# Interface edits in a minibinder against a pentapeptide repeat protein

The target is a pentapeptide repeat-containing protein from *Cylindrospermopsis raciborskii*.

Target sequence: LSGANLSGADLSSLNTDRYFSDYNFTGTKIDNANFEGANLTGANFTGDRLTGTDFRGAKLPGADFTDAKLAGADLRYIDLRGVKLSGAILTGVILSNAHLSFADLTGIILIEGTLQDADLTYTELQGANLEGTNLSGASITTANLEKAILRNADLEKADISFSNLIGADIRGANLQGIIYTRSELVGTIRGD

Starting binder sequence: RPDASFLRRMRRALRLLRRLLGGSDDSEDSAEEESELEEIINTHDDYDDLIEKFEELAERLERR

The two are predicted to dock like this:
């Protein structure tokens, strides 16, 4: 599939047998495609442009979105457990209620997106840029947020218990109702 | 079958959880928990099973 043009294609009925991990979408043009409900476990989207792509309800455990461009994508309720998203550009993405446990979110750019009520338990978020992100109600437990940028993020009622926030920047964040049992907060940048 | 990167993240998550629950990397409890995780990794080969078993282990640690 590498290099193919699937822009706007309806792939919602894509049914894979056992070895969906062999699907390689590197270099395909799949913006605005419809993968709703597809089983994409382990699929390779490295470096792809996925702007506007509909992944609602898709199963993507272990999929590789390293360096992908997902700006504005609608990923509500998506299963992204164990996904590799390191370095991905997710500006304005909709990840409300997504399942992201064990995801590698290291260094992502998710400015002004939403992760409202998402499950981010056990995630690696080191150095992630979450500026202005809506994280209200998210479960961010046992997560590594070392040096993450959370300026002006909305963390209302989020649960960051058992998480590493060493060096994280939370200036301007909404912390109303936040739960932070046994989190490591040494060196957080909280403003004056 | 989950790749090595996923399995490394699972191991790191256990170590972070134990550290923040007040455990030591050198304790006998630490060695037992790491051995249990390795058994889980060696006997299960899909994401759902591994995550479910990891969550069961984590819940036991949190209750201690």
């Amino acid at each position: 599939l590498s290099g193919a043009n699937l822009s706007g294609a309806d792939l919602s009925s894509l049914n894979t047998d056992r070895y969906f991990s062999d699907y390689n979408f590197t270099g395909t043009k799949i913006d605005n495609a419809n993968f709703e409900g597809a089983n994409l476990t382990g699929a390779n989207f490295t470096g792809d442009r996925l702007t506007g792509t509909d992944f609602r309800g898709a199963k993507l455990p272990g999929a590789d979105f390293t360096d992908a461009k997902l700006a504005g994508a609608d990923l509500r309720y998506i299963d992204l457990r164990g996904v590799k998203l390191s370095g991905a550009i997710l500006t304005g993405v909709i990840l409300s209620n997504a399942h992201l446990s064990f995801a590698d979110l290291t260094g992502i750019i998710l400015i002004e997106g939403t992760l409202q009520d998402a499950d981010l338990t056990y995630t690696e978020l080191q150095g992630a840029n979450l500026e202005g992100t809506n994280l209200s109600g998210a479960s961010i437990t046992t997560a590594n947020l070392e040096k993450a940028i959370l300026r002006n993020a909305d963390l209302e009622k989020a649960d960051i218990s058992f998480s590493n926030l060493i060096g994280a920047d939370i200036r301007g964040a909404n912390l109303q109702g936040i739960i932070y049992t046994r989190s490591e907060l040494v060196g957080t940048i909280r403003g004056d | 079958r989950p790749d090595a990167s996923f399995l490394r993240r699972m191991r790191r998550a256990l170590r972070l959880l134990r550290r923040l629950l007040g455990g030591s990397d050198d304790s006998e409890d630490s060695a037992e928990e790491e051995s249990e995780l390795e058994e889980i990794i060696n006997t299960h080969d899909d994401y759902d099973d591994l995550i479910e078993k990891f969550e069961e282990l984590a819940e036991r640690l949190e209750r201690r």

All structures and binding changes described here are computational predictions, not experimental observations.

## Leu20 to Asn

Versus the incumbent (the best design so far, initially the starting binder), the Leu20 to Asn variant is predicted to be the weaker binder. Leu20, in the binder's first helix, rests against target Phe162 and Ser163. With Asn, the binder cannot be placed reliably, perhaps because a polar amide replaces that hydrophobic contact poorly. The edit is dropped.

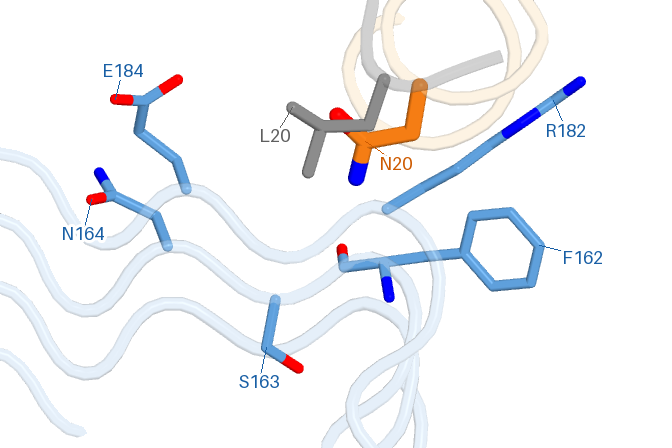
Leu20 to Asn near target Phe162 and Ser163, with the old side chain gray, the new one orange and target residues blue. Throughout, dashed lines are the polar contacts of just the one model drawn; the text counts only contacts that most of the models share.

## Leu20 to Lys and Glu55 to Asp

Changing binder Leu20 to Lys and Glu55 to Asp produces looser predicted binding than the incumbent's. Lys puts a charge where Leu meets target Phe162, while Asp shortens a third-helix residue that only grazes target Tyr122. The bound arrangement is uncertain, and the effects cannot be separated. Neither edit is kept.

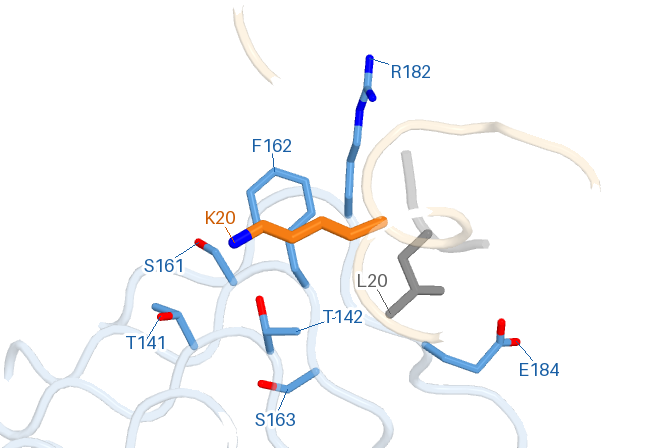
Leu20 to Lys, superimposed on the earlier design's pose, near target Phe162, Ser163 and Arg182.

## Leu20 to Tyr and Leu21 to Gln

For the binder carrying Leu20 to Tyr and Leu21 to Gln, modelled association is disfavored relative to the incumbent. Both leucines lie against target Phe162, so a bulkier ring and a polar amide may disrupt its hydrophobic cover. No dependable structure confirms this, and both leucines stay.

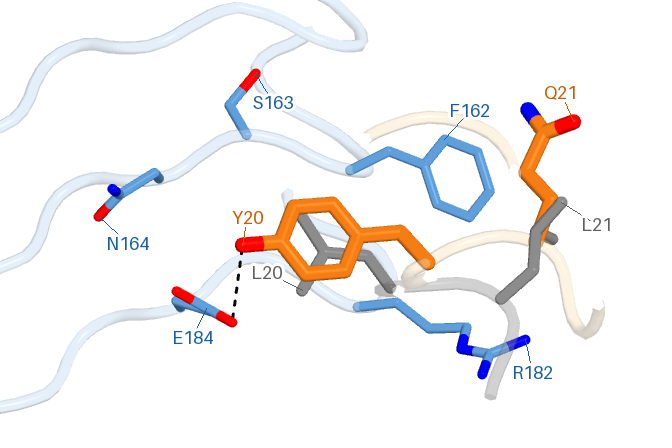
Leu20 to Tyr and Leu21 to Gln near target Phe162, Ser163 and Arg182.

## Met10 to Leu and Leu20 to Ile

With Met10 to Leu and Leu20 to Ile, predicted binding deteriorates versus the incumbent. Binder Met10, in the first helix, contacts target Phe102. Both replacements remain hydrophobic, suggesting that shape matters at one or both sites, although the variant's placement is too uncertain to tell. Both are discarded.

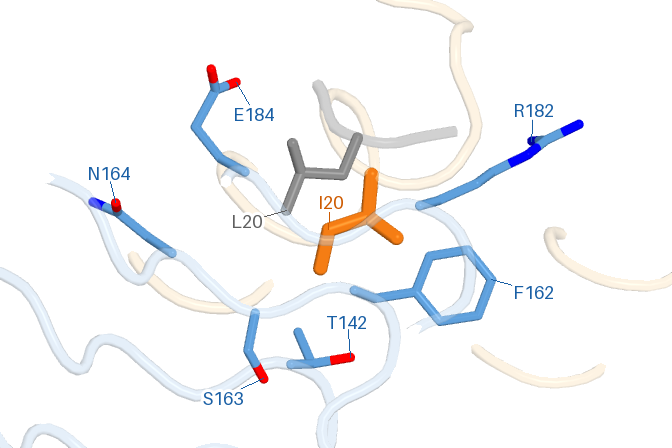
Leu20 to Ile, overlaid on the earlier design's pose, near target Phe162 and Ser163.

## Leu20 to Asn and Glu62 to Ile

Versus the incumbent, the variant with Leu20 to Asn and Glu62 to Ile is predicted to be the stronger binder. Asn20 touches target Phe162 and hydrogen-bonds to its backbone. In the third helix, Glu62 has no persistent target contact, whereas Ile62 also settles against Phe162.

Since Asn20 alone fares worse, Ile62 makes the difference, plausibly by supplying hydrophobic contact that holds the amide in position. Whether Asn surpasses Leu alongside Ile62 is untested. Both edits enter the new incumbent.

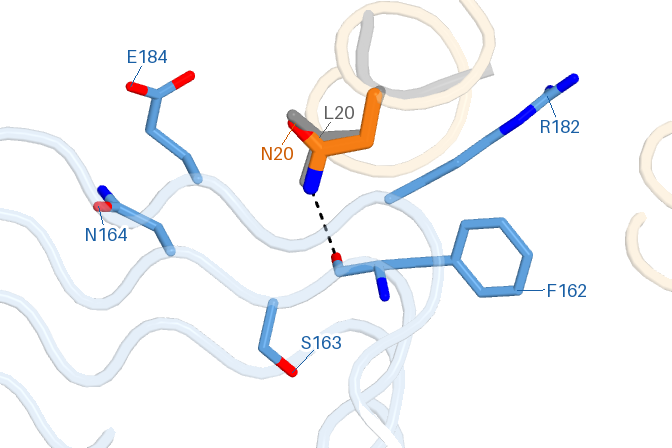
Leu20 to Asn beside target Phe162, Ser163 and Asn164.

## Arg19 to Lys

Arg19 to Lys in the binder produces computed binding about equivalent to the incumbent's. This first-helix Arg only brushes target Asn164, and Lys keeps the charge without finding a lasting partner. Little seems to depend on that contact, and Arg19 stays.

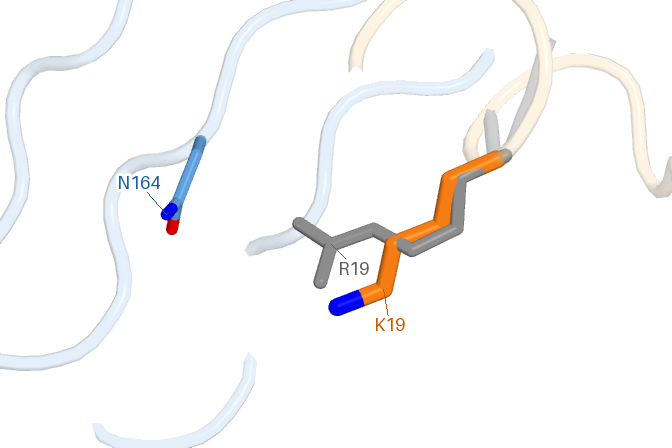
Arg19 to Lys near target Asn164.

## Glu55 to Arg

For the binder carrying Glu55 to Arg, predicted association is favored over the incumbent. Either side chain only skims target Tyr122, so direct contacts do not explain the gain. A positive charge may better suit a target surface bearing acidic residues such as Asp119. Arg55 is carried forward.

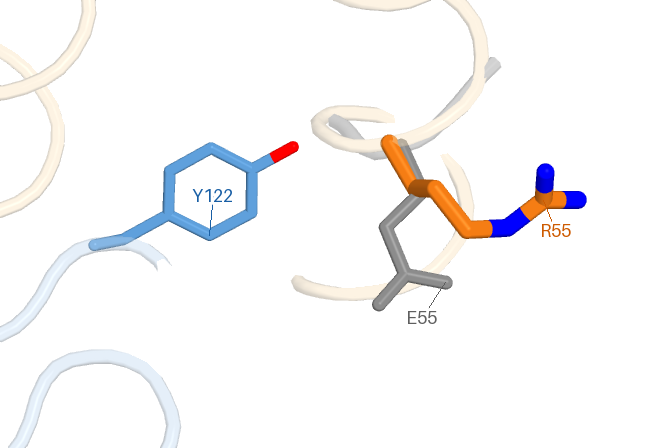
Glu55 to Arg near target Tyr122.

## Ile51 to Thr

With Ile51 to Thr, modelled binding deteriorates versus the incumbent. Ile51, in the third helix, sits against target Arg81 and Phe102. Thr retains the Phe102 contact and hydrogen-bonds to Arg81, but in this setting the bond apparently does not repay the loss of nonpolar surface. The incumbent is unchanged.

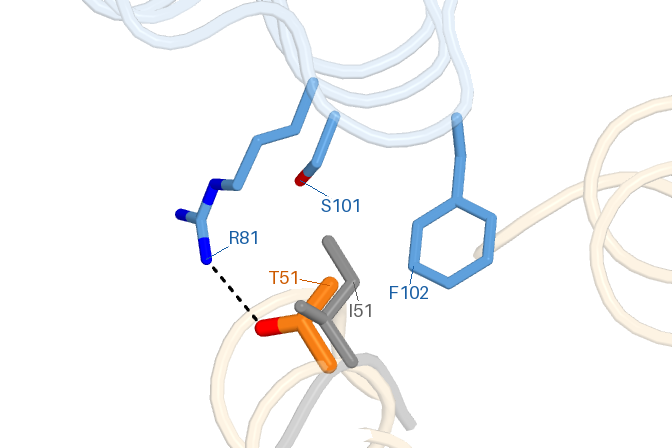
Ile51 to Thr near target Arg81, Ser101 and Phe102.

## Asp3 to Val

Versus the incumbent, the Asp3 to Val variant is expected to be the weaker binder. Asp3, in the binder's opening loop, forms a salt bridge with target Lys84. Uncharged Val cannot do so and makes only glancing contact with target Gly62. The lost charge pair probably explains the decline, and Asp3 is retained.

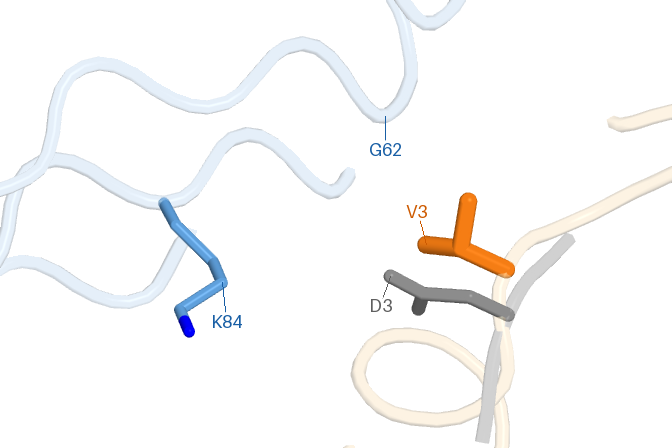
Asp3 to Val near target Gly62 and Lys84.

## Ala31 to Lys

Ala31 to Lys in the binder produces much the same predicted binding as the incumbent's. The position lies in the second helix, where neither side chain consistently reaches the target, so the added length and charge seem to matter little. The edit is not adopted.

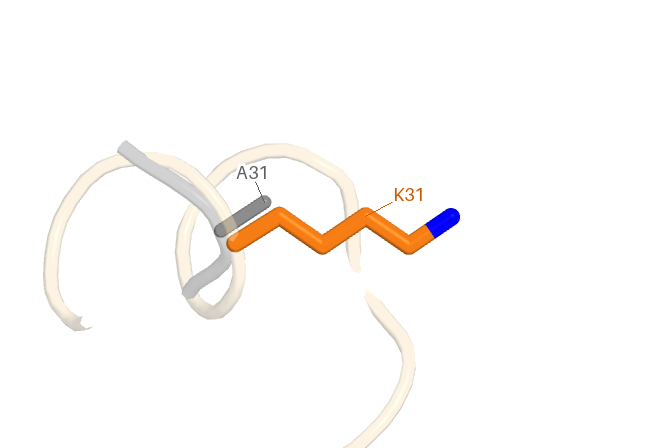
Ala31 to Lys, with no target residue near enough to show.

## Leu7 to Phe and Asp48 to Ala

For the binder carrying Leu7 to Phe and Asp48 to Ala, computed association is favored over the incumbent. Position 7, in the first helix, has no sustained target contact before or after. In the third helix, Asp48's salt bridge with target Arg81 gives way to a faint touch from Ala, while binder Ile51 gains contact with target Ser101.

A small repacking may outweigh the lost bridge, but neither edit is tested alone, so neither can take the credit. Both are carried forward.

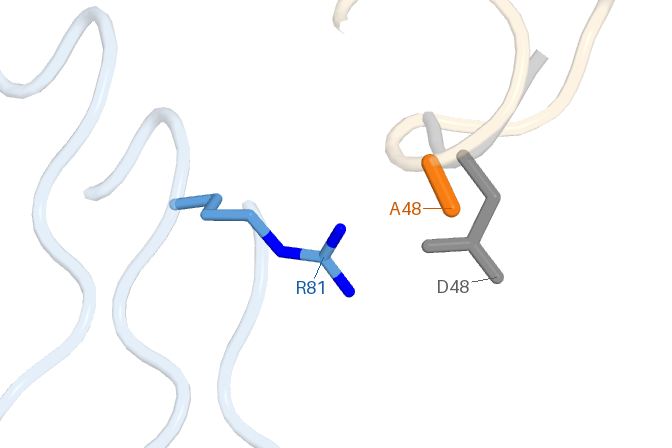
Asp48 to Ala near target Arg81.

## Asn20 to Trp

With Asn20 to Trp, predicted binding deteriorates sharply versus the incumbent. The edit removes the compact amide that hydrogen-bonds to the backbone of target Phe162, and no trustworthy bound structure emerges. The large indole may simply not fit. Asn20 remains.

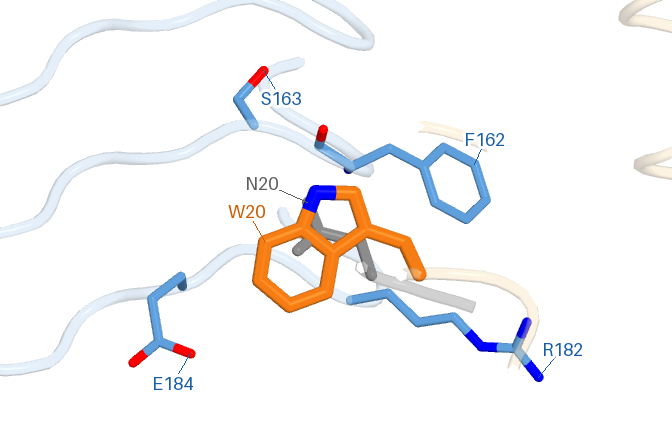
Asn20 to Trp near target Phe162, Ser163 and Arg182.

## Phe54 to Leu

Versus the incumbent, the Phe54 to Leu variant is predicted to be a far weaker binder. Phe54 extends from the third helix to target Phe102 and Tyr122. Leu is hydrophobic but lacks the broad, flat ring that probably spans these aromatic residues, and the binder's position becomes uncertain. Phe54 is kept.

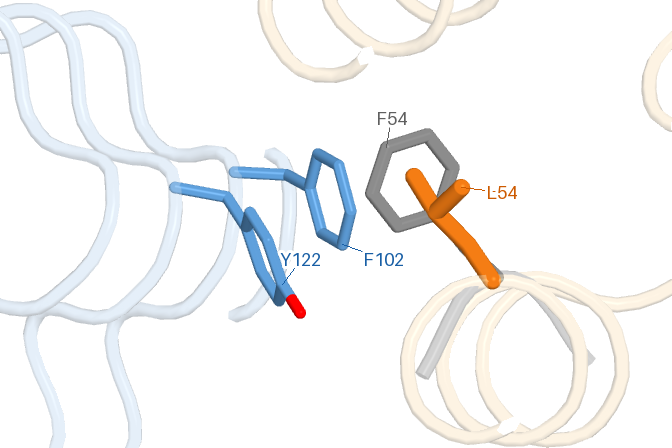
Phe54 to Leu near target Phe102 and Tyr122.

## Ile51 to Thr alongside Phe7 and Ala48

Ile51 to Thr in the binder now produces tighter predicted binding than the incumbent's. Ile contacts target Arg81, Ser101 and Phe102; Thr rests against Arg81 and Phe102, this time without the hydrogen bond. These contacts offer no clear reason for the gain.

The earlier Thr51 design differs only in having Leu7 and Asp48, so the effect depends on one or both of those positions. Possibly Arg81, released from Asp48, accommodates the smaller residue differently. Thr51 joins the incumbent.

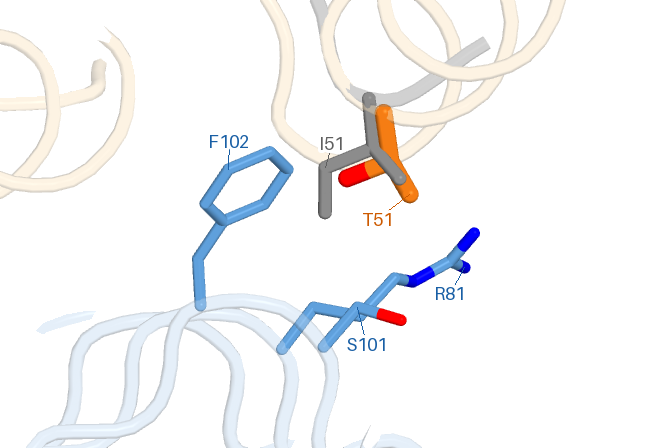
Ile51 to Thr beside target Arg81, Ser101 and Phe102.

## Arg55 to Glu

For the binder carrying Arg55 to Glu, modelled association is disfavored relative to the incumbent. Glu meets target Tyr122 more fully than Arg does, but brings its negative charge close to target Asp119. Repulsion would fit both this result and the earlier gain from the opposite edit. Arg55 stays.

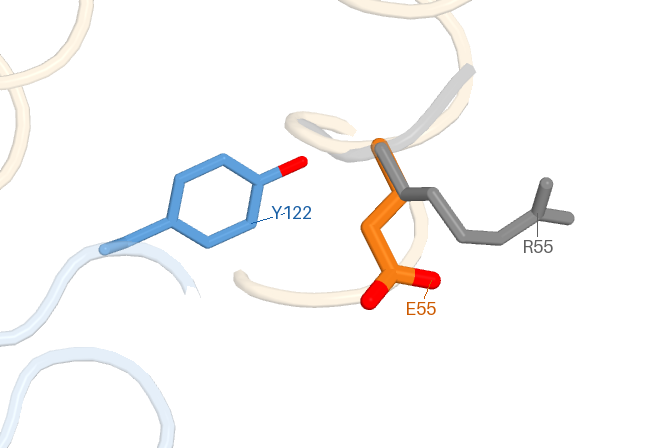
Arg55 to Glu near target Tyr122.

## Leu17 to Trp

With Leu17 to Trp, predicted binding deteriorates greatly versus the incumbent. Leu17, in the first helix, touches target Phe162, and Trp additionally reaches Thr142. However, binder Leu16 loses contact with target Asn144, and binder Ile62 with Phe162. The bulky ring seems to wedge its neighbors away from the surface, and the edit is discarded.

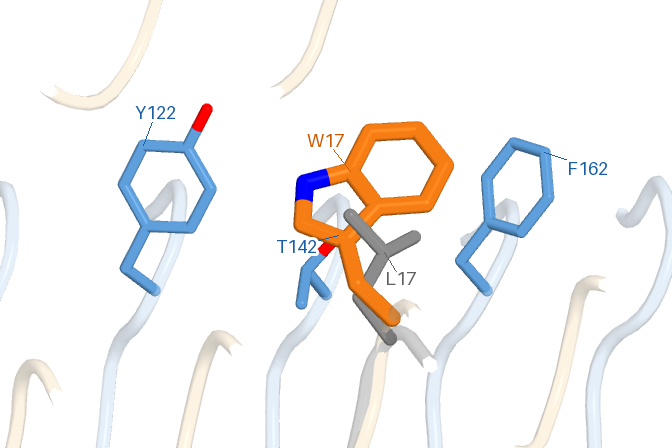
Leu17 to Trp near target Tyr122, Thr142 and Phe162.

## The resulting design and the target's preferences

The best design overall combines Leu7 to Phe, Leu20 to Asn, Asp48 to Ala, Ile51 to Thr, Glu55 to Arg and Glu62 to Ile. It is predicted to bind far better than the starting binder, with a confidently modelled interface.

Final binder sequence: RPDASFFRRMRRALRLLRRNLGGSDDSEDSAEEESELEEIINTHDDYADLTEKFRELAERLIRR

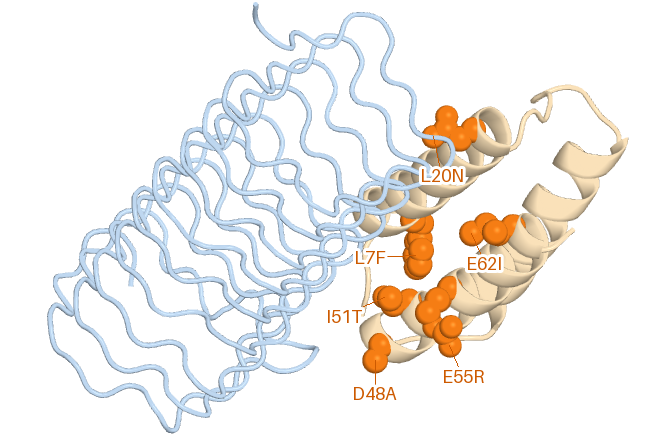
The whole final complex, with the target pale blue, the binder pale orange and side chains that differ from the start as orange spheres.

The predictions favor well-fitted hydrophobic cover for the target's aromatic residues. Binder Phe6, Met10 and Phe54 meet target Phe102, while binder Ala13 and Phe54 meet Tyr122, with the aromatic ring at position 54 strongly preferred to Leu. Around target Phe162, they favor aliphatic side chains at binder positions 17, 21 and 62, with Asn20 bonding to the target backbone when Ile62 is present. Binder Leu16 and Tyr47, neither of them varied, extend the interface over target Thr142 to Asn144 and around Pro61 and Arg81, respectively.

Among charges, the predictions favor an acidic residue at binder position 3, facing target Lys84, and Arg over Glu at position 55, near target Asp119. Binder Arg9 hydrogen-bonds to the backbone of target Gly82 and Phe102, and binder Arg12 pairs with target Glu124, though neither arginine is tested. Beside target Arg81, binder Thr51 is favored with Phe7 and Ala48, but not with Leu7 and Asp48.

The predictions argue against Trp at binder positions 17 and 20, against removing the ring at 54 or the charge at 3, and against replacing Leu20 without added hydrophobic support for target Phe162.